User: The target is a DUF413 domain-containing protein from Alteromonadales, possibly just one domain of it. The site covers the G24–T30 loop, the helix start at I31–E35, and a second helix bearing R75, L78 and K82. The binder is a nanobody, numbered sequentially along its chain.

Target: MPLVHGFIFENKFYDDTHFPHGFGKTGDFTIAEAEILTDIGRRLHMLEQEVCTPTNEVEKQFSQMCKEQSEGQTRIELLWQKYRRLTVYKPFHNLNGGRAA

Starting nanobody: QVQLQESGGGLVQAGGSLRLSCAASGRSIDDFEVAWFRQTPGKEREFVAAIEFRIGRTLYADSVKGRLTISRGNAKNTVSLQMNVLKPDDTAVYYCAATEDDDDSYETYWGQGTQVTVSS

Folding the sequences together gives this model.
Amino acid sequence: MPLVHGFIFENKFYDDTHFPHGFGKTGDFTIAEAEILTDIGRRLHMLEQEVCTPTNEVEKQFSQMCKEQSEGQTRIELLWQKYRRLTVYKPFHNLNGGRAA
Amino acid sequence: QVQLQESGGGLVQAGGSLRLSCAASGRSIDDFEVAWFRQTPGKEREFVAAIEFRIGRTLYADSVKGRLTISRGNAKNTVSLQMNVLKPDDTAVYYCAATEDDDDSYETYWGQGTQVTVSS
């Protein structure tokens, strides 16, 4: 299975409600962070929602962080927690795999 | 620890040009992204442009694309923002920020800012 940063690649991840021009153009994320979120954010969301099973130690650690609501230990875990803080802190919309929710 | 110093701001007429510089000291910024932000009074800081220092990959806000160019500067540990065809709407305090993209921590260092004023 193809892995990106230790996570199974799914479809590209977008959040047209909070980031209609992409993750990198608001100043909240670096270019590298925006790329990571776009590449693996769908998988991270699925693991957090428990709609898939972790397949390796990187994914298991991430999933455990979500279950325990513990502080992230890796850059990816911290990045996802940052994204969640930015989107949960405001009125939320459904996240789907497409543009414009 | 990284210290950032902006320079090159000033007063310019609409249609004119300025070049801002951001000089970093304390550590090499090779593994950093350097970004420019700008702020007008009463508004939140607005993203302008970013460059990954080692790779040279860039990203621009839509409002400045084609007019502003971010690049590595001529001096060591510096980043430049070339600003062409300036408009009154570009009037703001411009800040550089450096963020280390590392597995261990997320740290952003900010400069003090430099004023750019574009008159009609």

How do the two meet?

Expert: Structures and outcomes here are all computed, with no lab measurement behind them. The nanobody's framework F37 and F47 rest on the target loop, while its E33, A50, E52, R57 and L59 surround target I31. Its R57, D62 and D101 form salt bridges with target E35, K25 and R75, respectively. Each round's replacements go into the parent, the best design so far.

User: What does T99Q+Y106L in CDR3 do to the strength of the complex?

Expert: It sharply weakens it, by prediction. In the parent, T99 rests on target T30 and Y106 on target E33. The variant has no reliable pose, so the longer glutamine and the lost aromatic ring are both suspects.

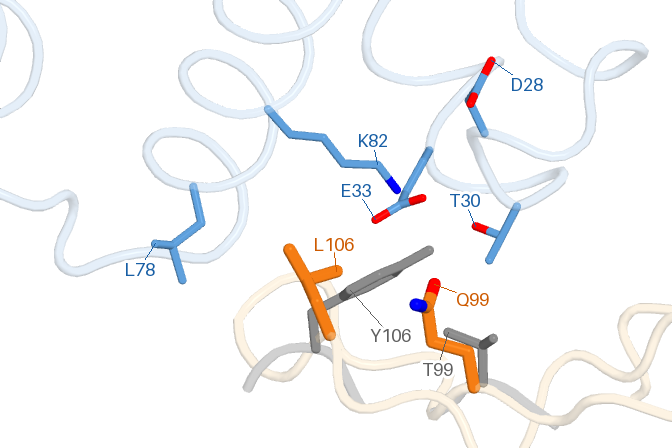
T99Q+Y106L near target T30 and E33, with old side chains gray, new ones orange and target residues blue. In every panel, a dashed line is a polar contact in that particular model; only those that persist from model to model count as bonds in the text.

User: Up, down, or flat: binding after E33D+F53V?

Expert: Up, in the prediction, making this the parent. In CDR1, the shorter D33 keeps the hydrogen bond to the target's I31 backbone and the contact with T30, but stops packing against I31. CDR2 position 53 has no lasting contact either way. The pose shifts: binder F37 gains target K25 and T26, and binder T99 bonds to the G27 backbone, while the K25 salt bridge and some packing go. The shorter acid may allow better seating, though neither replacement is tested alone.

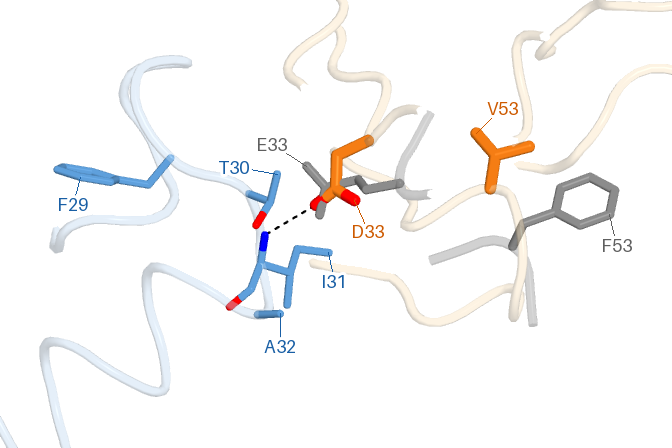
E33D+F53V with target F29, T30, I31 and A32.

User: Should A50Y+L59F in CDR2 go into affinity maturation?

Expert: No; it is predicted to undermine binding badly. A50 and L59 both touch target I31, and L59 also meets G24 and K25. No credible pose emerges, perhaps because two rings crowd this space.

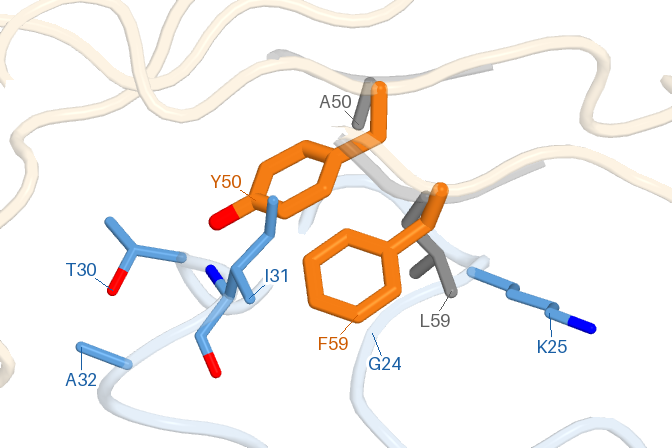
A50Y+L59F beside target G24, K25 and I31.

User: Is R57Y+L59E expected to be affinity-enhancing or affinity-reducing?

Expert: Expected to be strongly reducing, with no dependable pose. Tyrosine cannot reproduce R57's salt bridge to target E35, and glutamate puts a charge where leucine covers the hydrophobic target I31.

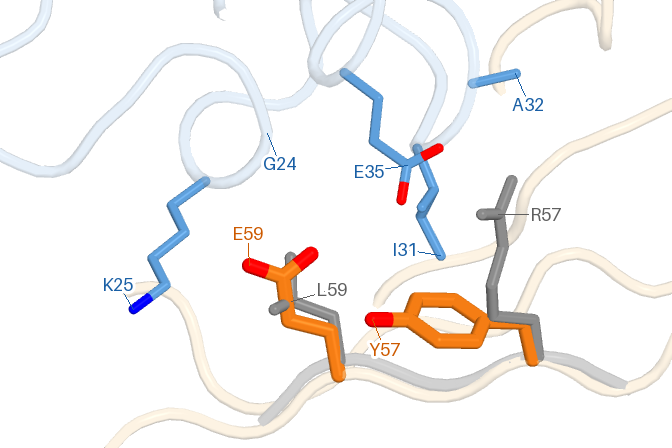
R57Y+L59E beside target K25, I31 and E35.

User: Does E100F+D102T in CDR3 leave binding unchanged?

Expert: No, predicted binding goes up, and both replacements carry forward. D102 only grazes target E33, whereas T102 hydrogen-bonds to it through backbone and side chain and packs against target L78 and K82. Position 100 stays marginal, and binder D101 and D103 each lose a contact. Removing two acids near target E33 plausibly eases repulsion, although the new contacts all belong to T102.

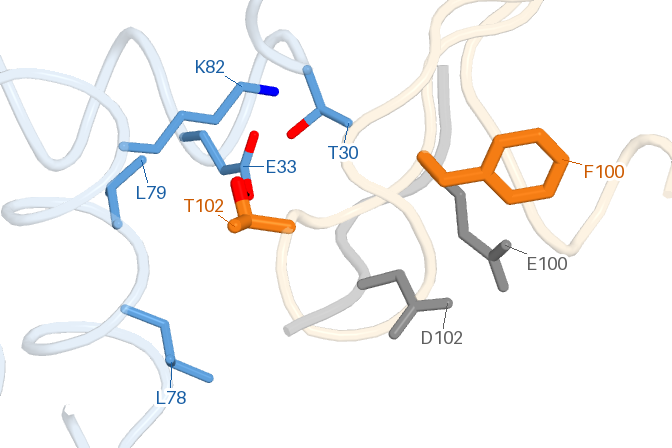
E100F+D102T with target T30, E33, L78 and K82.

User: Does D33F+F100I sacrifice binding strength?

Expert: Yes, predicted strength falls steeply, and no convincing pose remains. Phenylalanine's side chain cannot take over D33's hydrogen bond to the target's I31 backbone. That seems the likelier cause, as F100 only brushes the target.

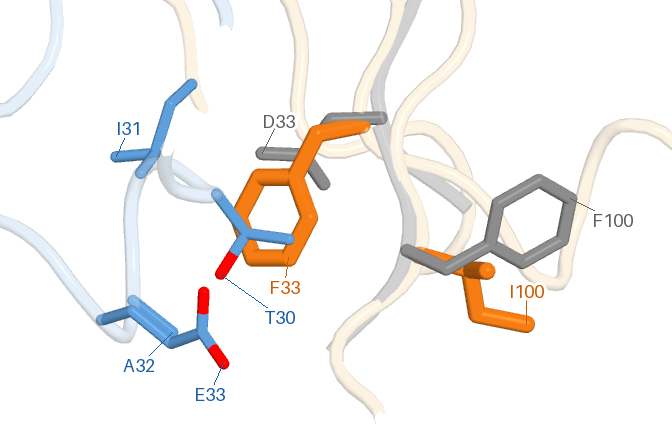
D33F+F100I near target T30, I31 and E33.

User: What does I55T+T99I do to the complex?

Expert: It strengthens it in the model and becomes the parent. I99 gives up threonine's hydrogen bond to the target's G27 backbone but packs on G27 as well as F29 and T30. A branched hydrophobic side chain appears to suit this patch. CDR2 position 55 stays off the interface, though its contribution cannot be excluded.

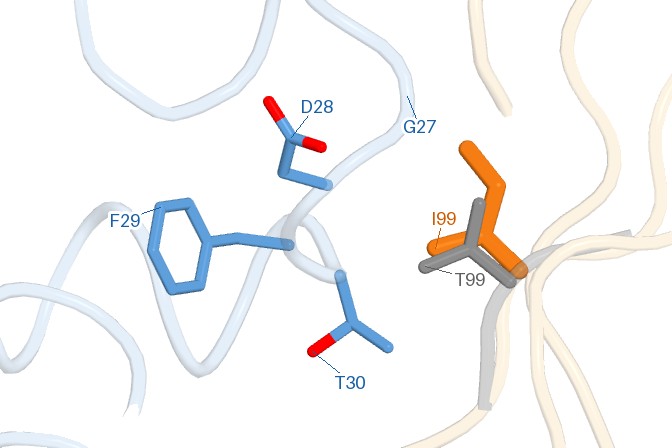
T99I against target G27, F29 and T30.

User: Is binding up, down, or flat after L59A+F100H?

Expert: Far down, as computed. Alanine loses leucine's contacts with target G24, K25 and I31, and H100 makes no stable contact. The pose moves, breaking the hydrogen bonds from binder D101 to target T30 and binder T102 to target E33. L59's bulk may help hold the nanobody in register.

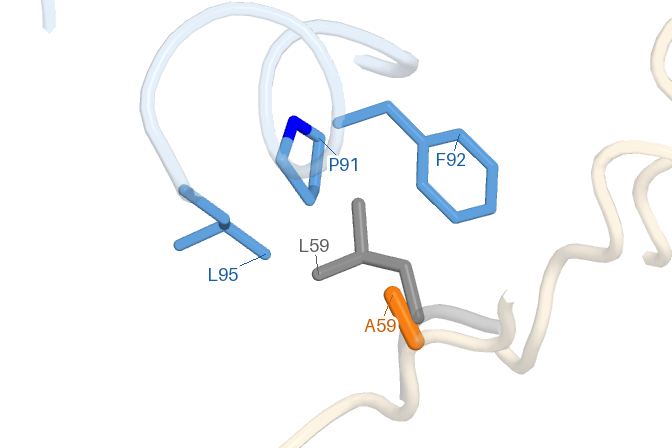
L59A shown with target P91, F92 and L95.

User: Does D33E+E107R belong in affinity maturation?

Expert: No; it is predicted to hurt binding severely. The longer acid keeps its hydrogen bond and packs on target I31 again, while CDR3 position 107 has no persistent contact before or after. The pose shifts, restoring the K25 salt bridge but costing binder F37 its hold on target K25 and T26, and binder R57 its packing on I31. This partly reverses the shift seen with E33D+F53V, suggesting that length matters at 33, though R107 may contribute.

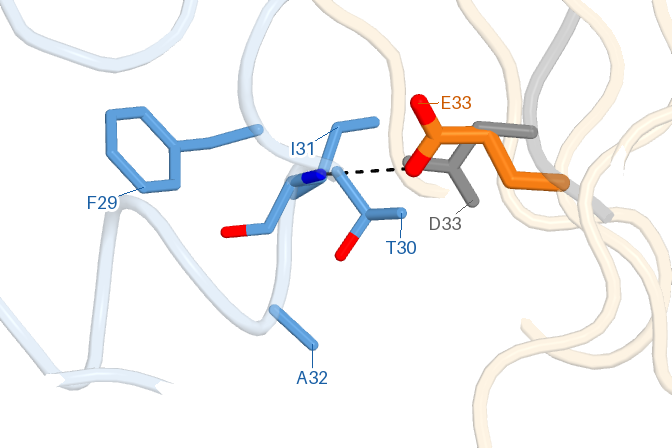
D33E with target F29, T30, I31 and A32.

User: Would R57N+L59Y be expected to enhance or reduce affinity?

Expert: Expected to reduce it greatly, without a trustworthy pose. Asparagine is short and uncharged, so it cannot supply the salt bridge to target E35, and tyrosine may fit poorly in leucine's place against target I31.

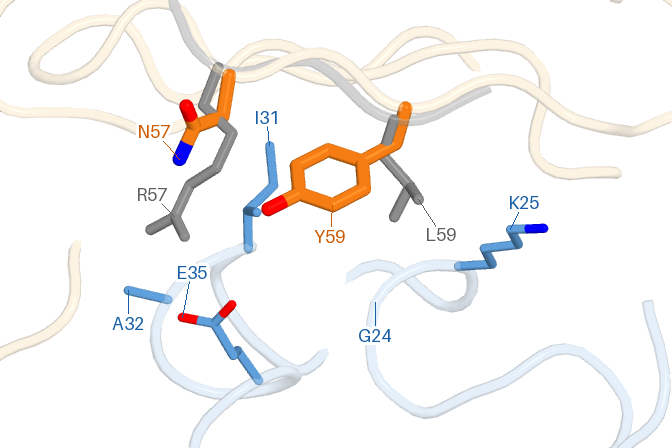
R57N+L59Y beside target K25, I31 and E35.

User: Is binding unchanged by D33A+T108S?

Expert: No, modelled binding drops a long way, and the pose becomes uncertain. Alanine removes the carboxylate that bonds to the target's I31 backbone. In CDR3, T108 bonds to the target's G27 backbone; serine could too, so suspicion falls more on D33A.

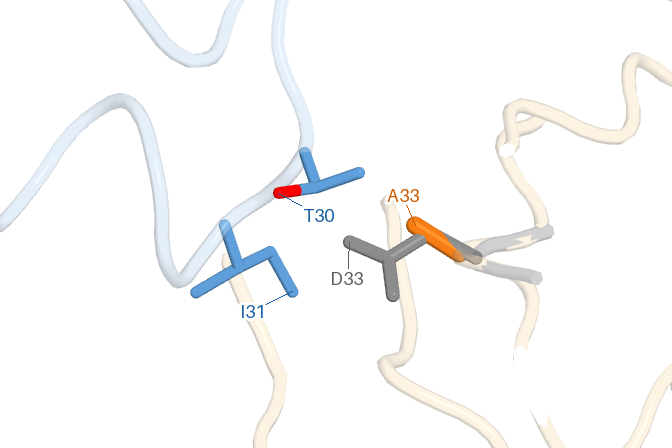
D33A next to target T30 and I31.

User: Does T102S+T108I cost binding strength?

Expert: Yes, a great deal by prediction, with no settled pose. Serine keeps a hydroxyl for target E33 but lacks threonine's methyl, which may help the packing on L78 and K82. Isoleucine has no hydroxyl to offer target G27. Either loss could matter.

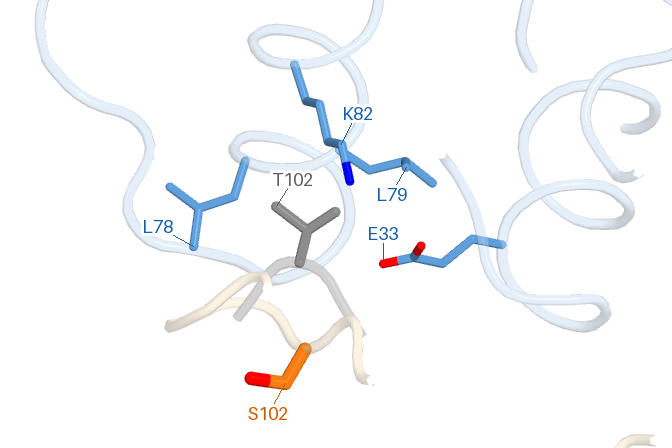
T102S with target E33, L78 and K82.

User: How does R57I+F100Y affect the strength of the complex?

Expert: It is predicted to weaken it drastically, leaving no reliable pose. Isoleucine might still touch target I31 but cannot pair with E35. F100Y adds only a hydroxyl at the interface's edge, so the missing charge is the more plausible explanation.

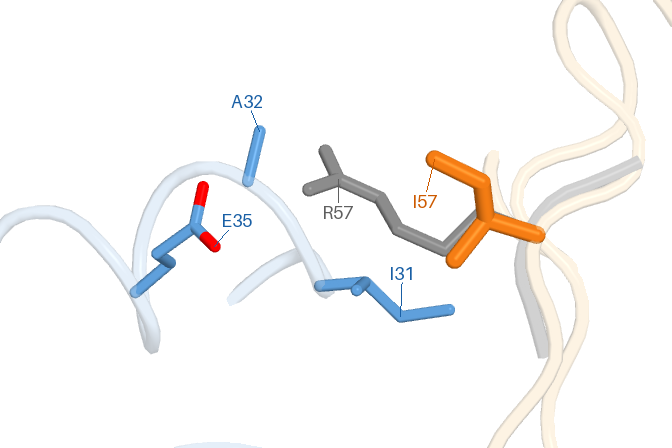
R57I beside target I31, A32 and E35.

User: Up, down, or flat after R57V+D101E?

Expert: Down in the prediction, though less drastically. V57 loses the salt bridge to target E35 and scarcely reaches I31. E101 trades aspartate's hydrogen bond to target T30 for a salt bridge with R75 and packing on R75 and E33, still close to the latter's negative charge. The new bridge may partly offset the losses.

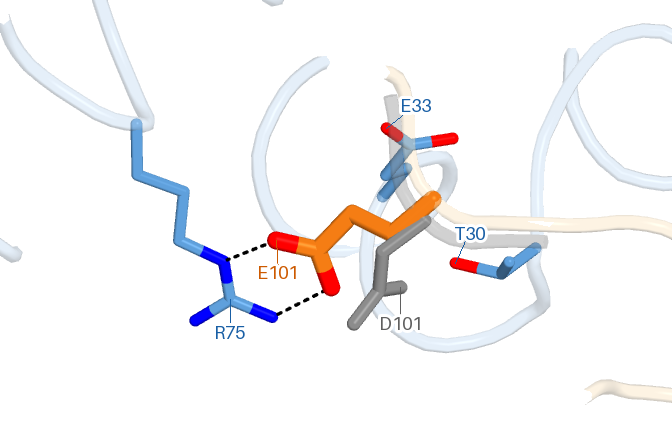
D101E with target T30, E33 and R75.

User: Should I51V+I99Y be taken into affinity maturation?

Expert: No; computed binding suffers heavily, and no credible pose is found. I51 in CDR2 only skims target I31, whereas I99 sits against target G27, F29 and T30, where tyrosine may be too large.

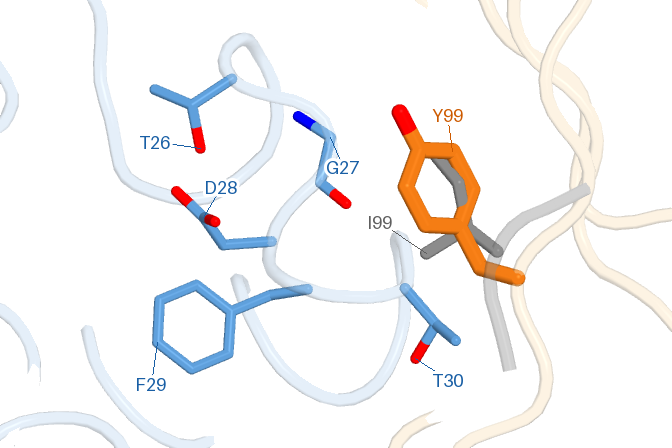
I99Y against target G27, F29 and T30.

User: Is I51V+T102L expected to enhance or reduce affinity?

Expert: Expected to reduce it sharply. V51 skims target I31 just as isoleucine does, but L102 loses threonine's hydrogen bonds to target E33 and its packing on L78 and K82. Binder D101 also lets go of target T30. Position 102 seems to need more than hydrophobicity.

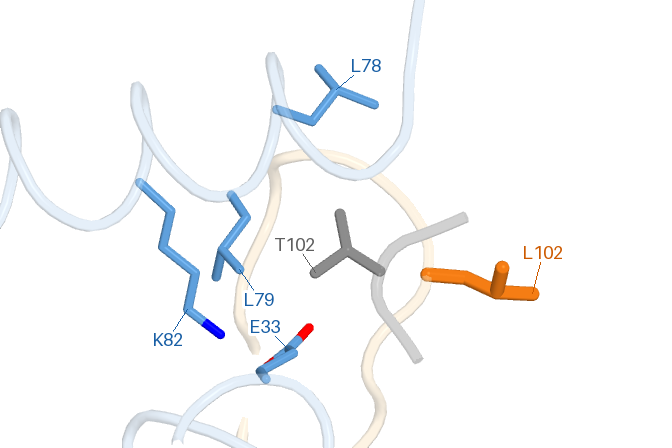
T102L with target E33, L78 and K82.

User: Which design comes out best?

Expert: The one carrying E33D+F53V+I55T+T99I+E100F+D102T. It is predicted to bind far better than the start, and its interface is modelled with confidence.

Final nanobody: QVQLQESGGGLVQAGGSLRLSCAASGRSIDDFDVAWFRQTPGKEREFVAAIEVRTGRTLYADSVKGRLTISRGNAKNTVSLQMNVLKPDDTAVYYCAAIFDTDDSYETYWGQGTQVTVSS

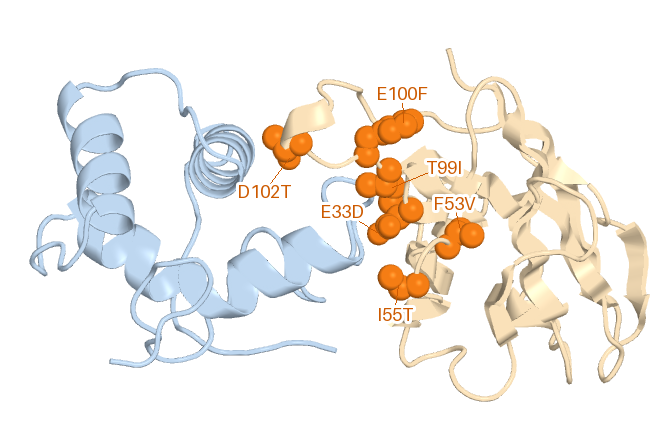
The final complex, with the target pale blue, the nanobody pale orange and side chains differing from the start as orange spheres.

User: What does this target want from a binder?

Expert: The predictions favor close packing around target I31, using a small binder A50, a medium-sized hydrophobic L59, and R57, which also pairs with target E35. They favor a short acid at binder 33 for the exposed I31 backbone. Along the target loop, framework F37 and F47 provide aromatic cover, I99 supplies branched hydrophobic packing, and Y60's backbone and T108 add hydrogen bonds. Binder D101 bonds to target T30, and threonine at 102 offers both a hydroxyl for target E33 and packing on the second helix.

Because the replacements come in pairs, individual effects remain inferences. Still, the predictions argue against losing the charge at binder 57, putting rings at 50, 59 or 99, shrinking or charging 59, lengthening or neutralizing 33, and exchanging threonine at 102 for aspartate, serine or leucine.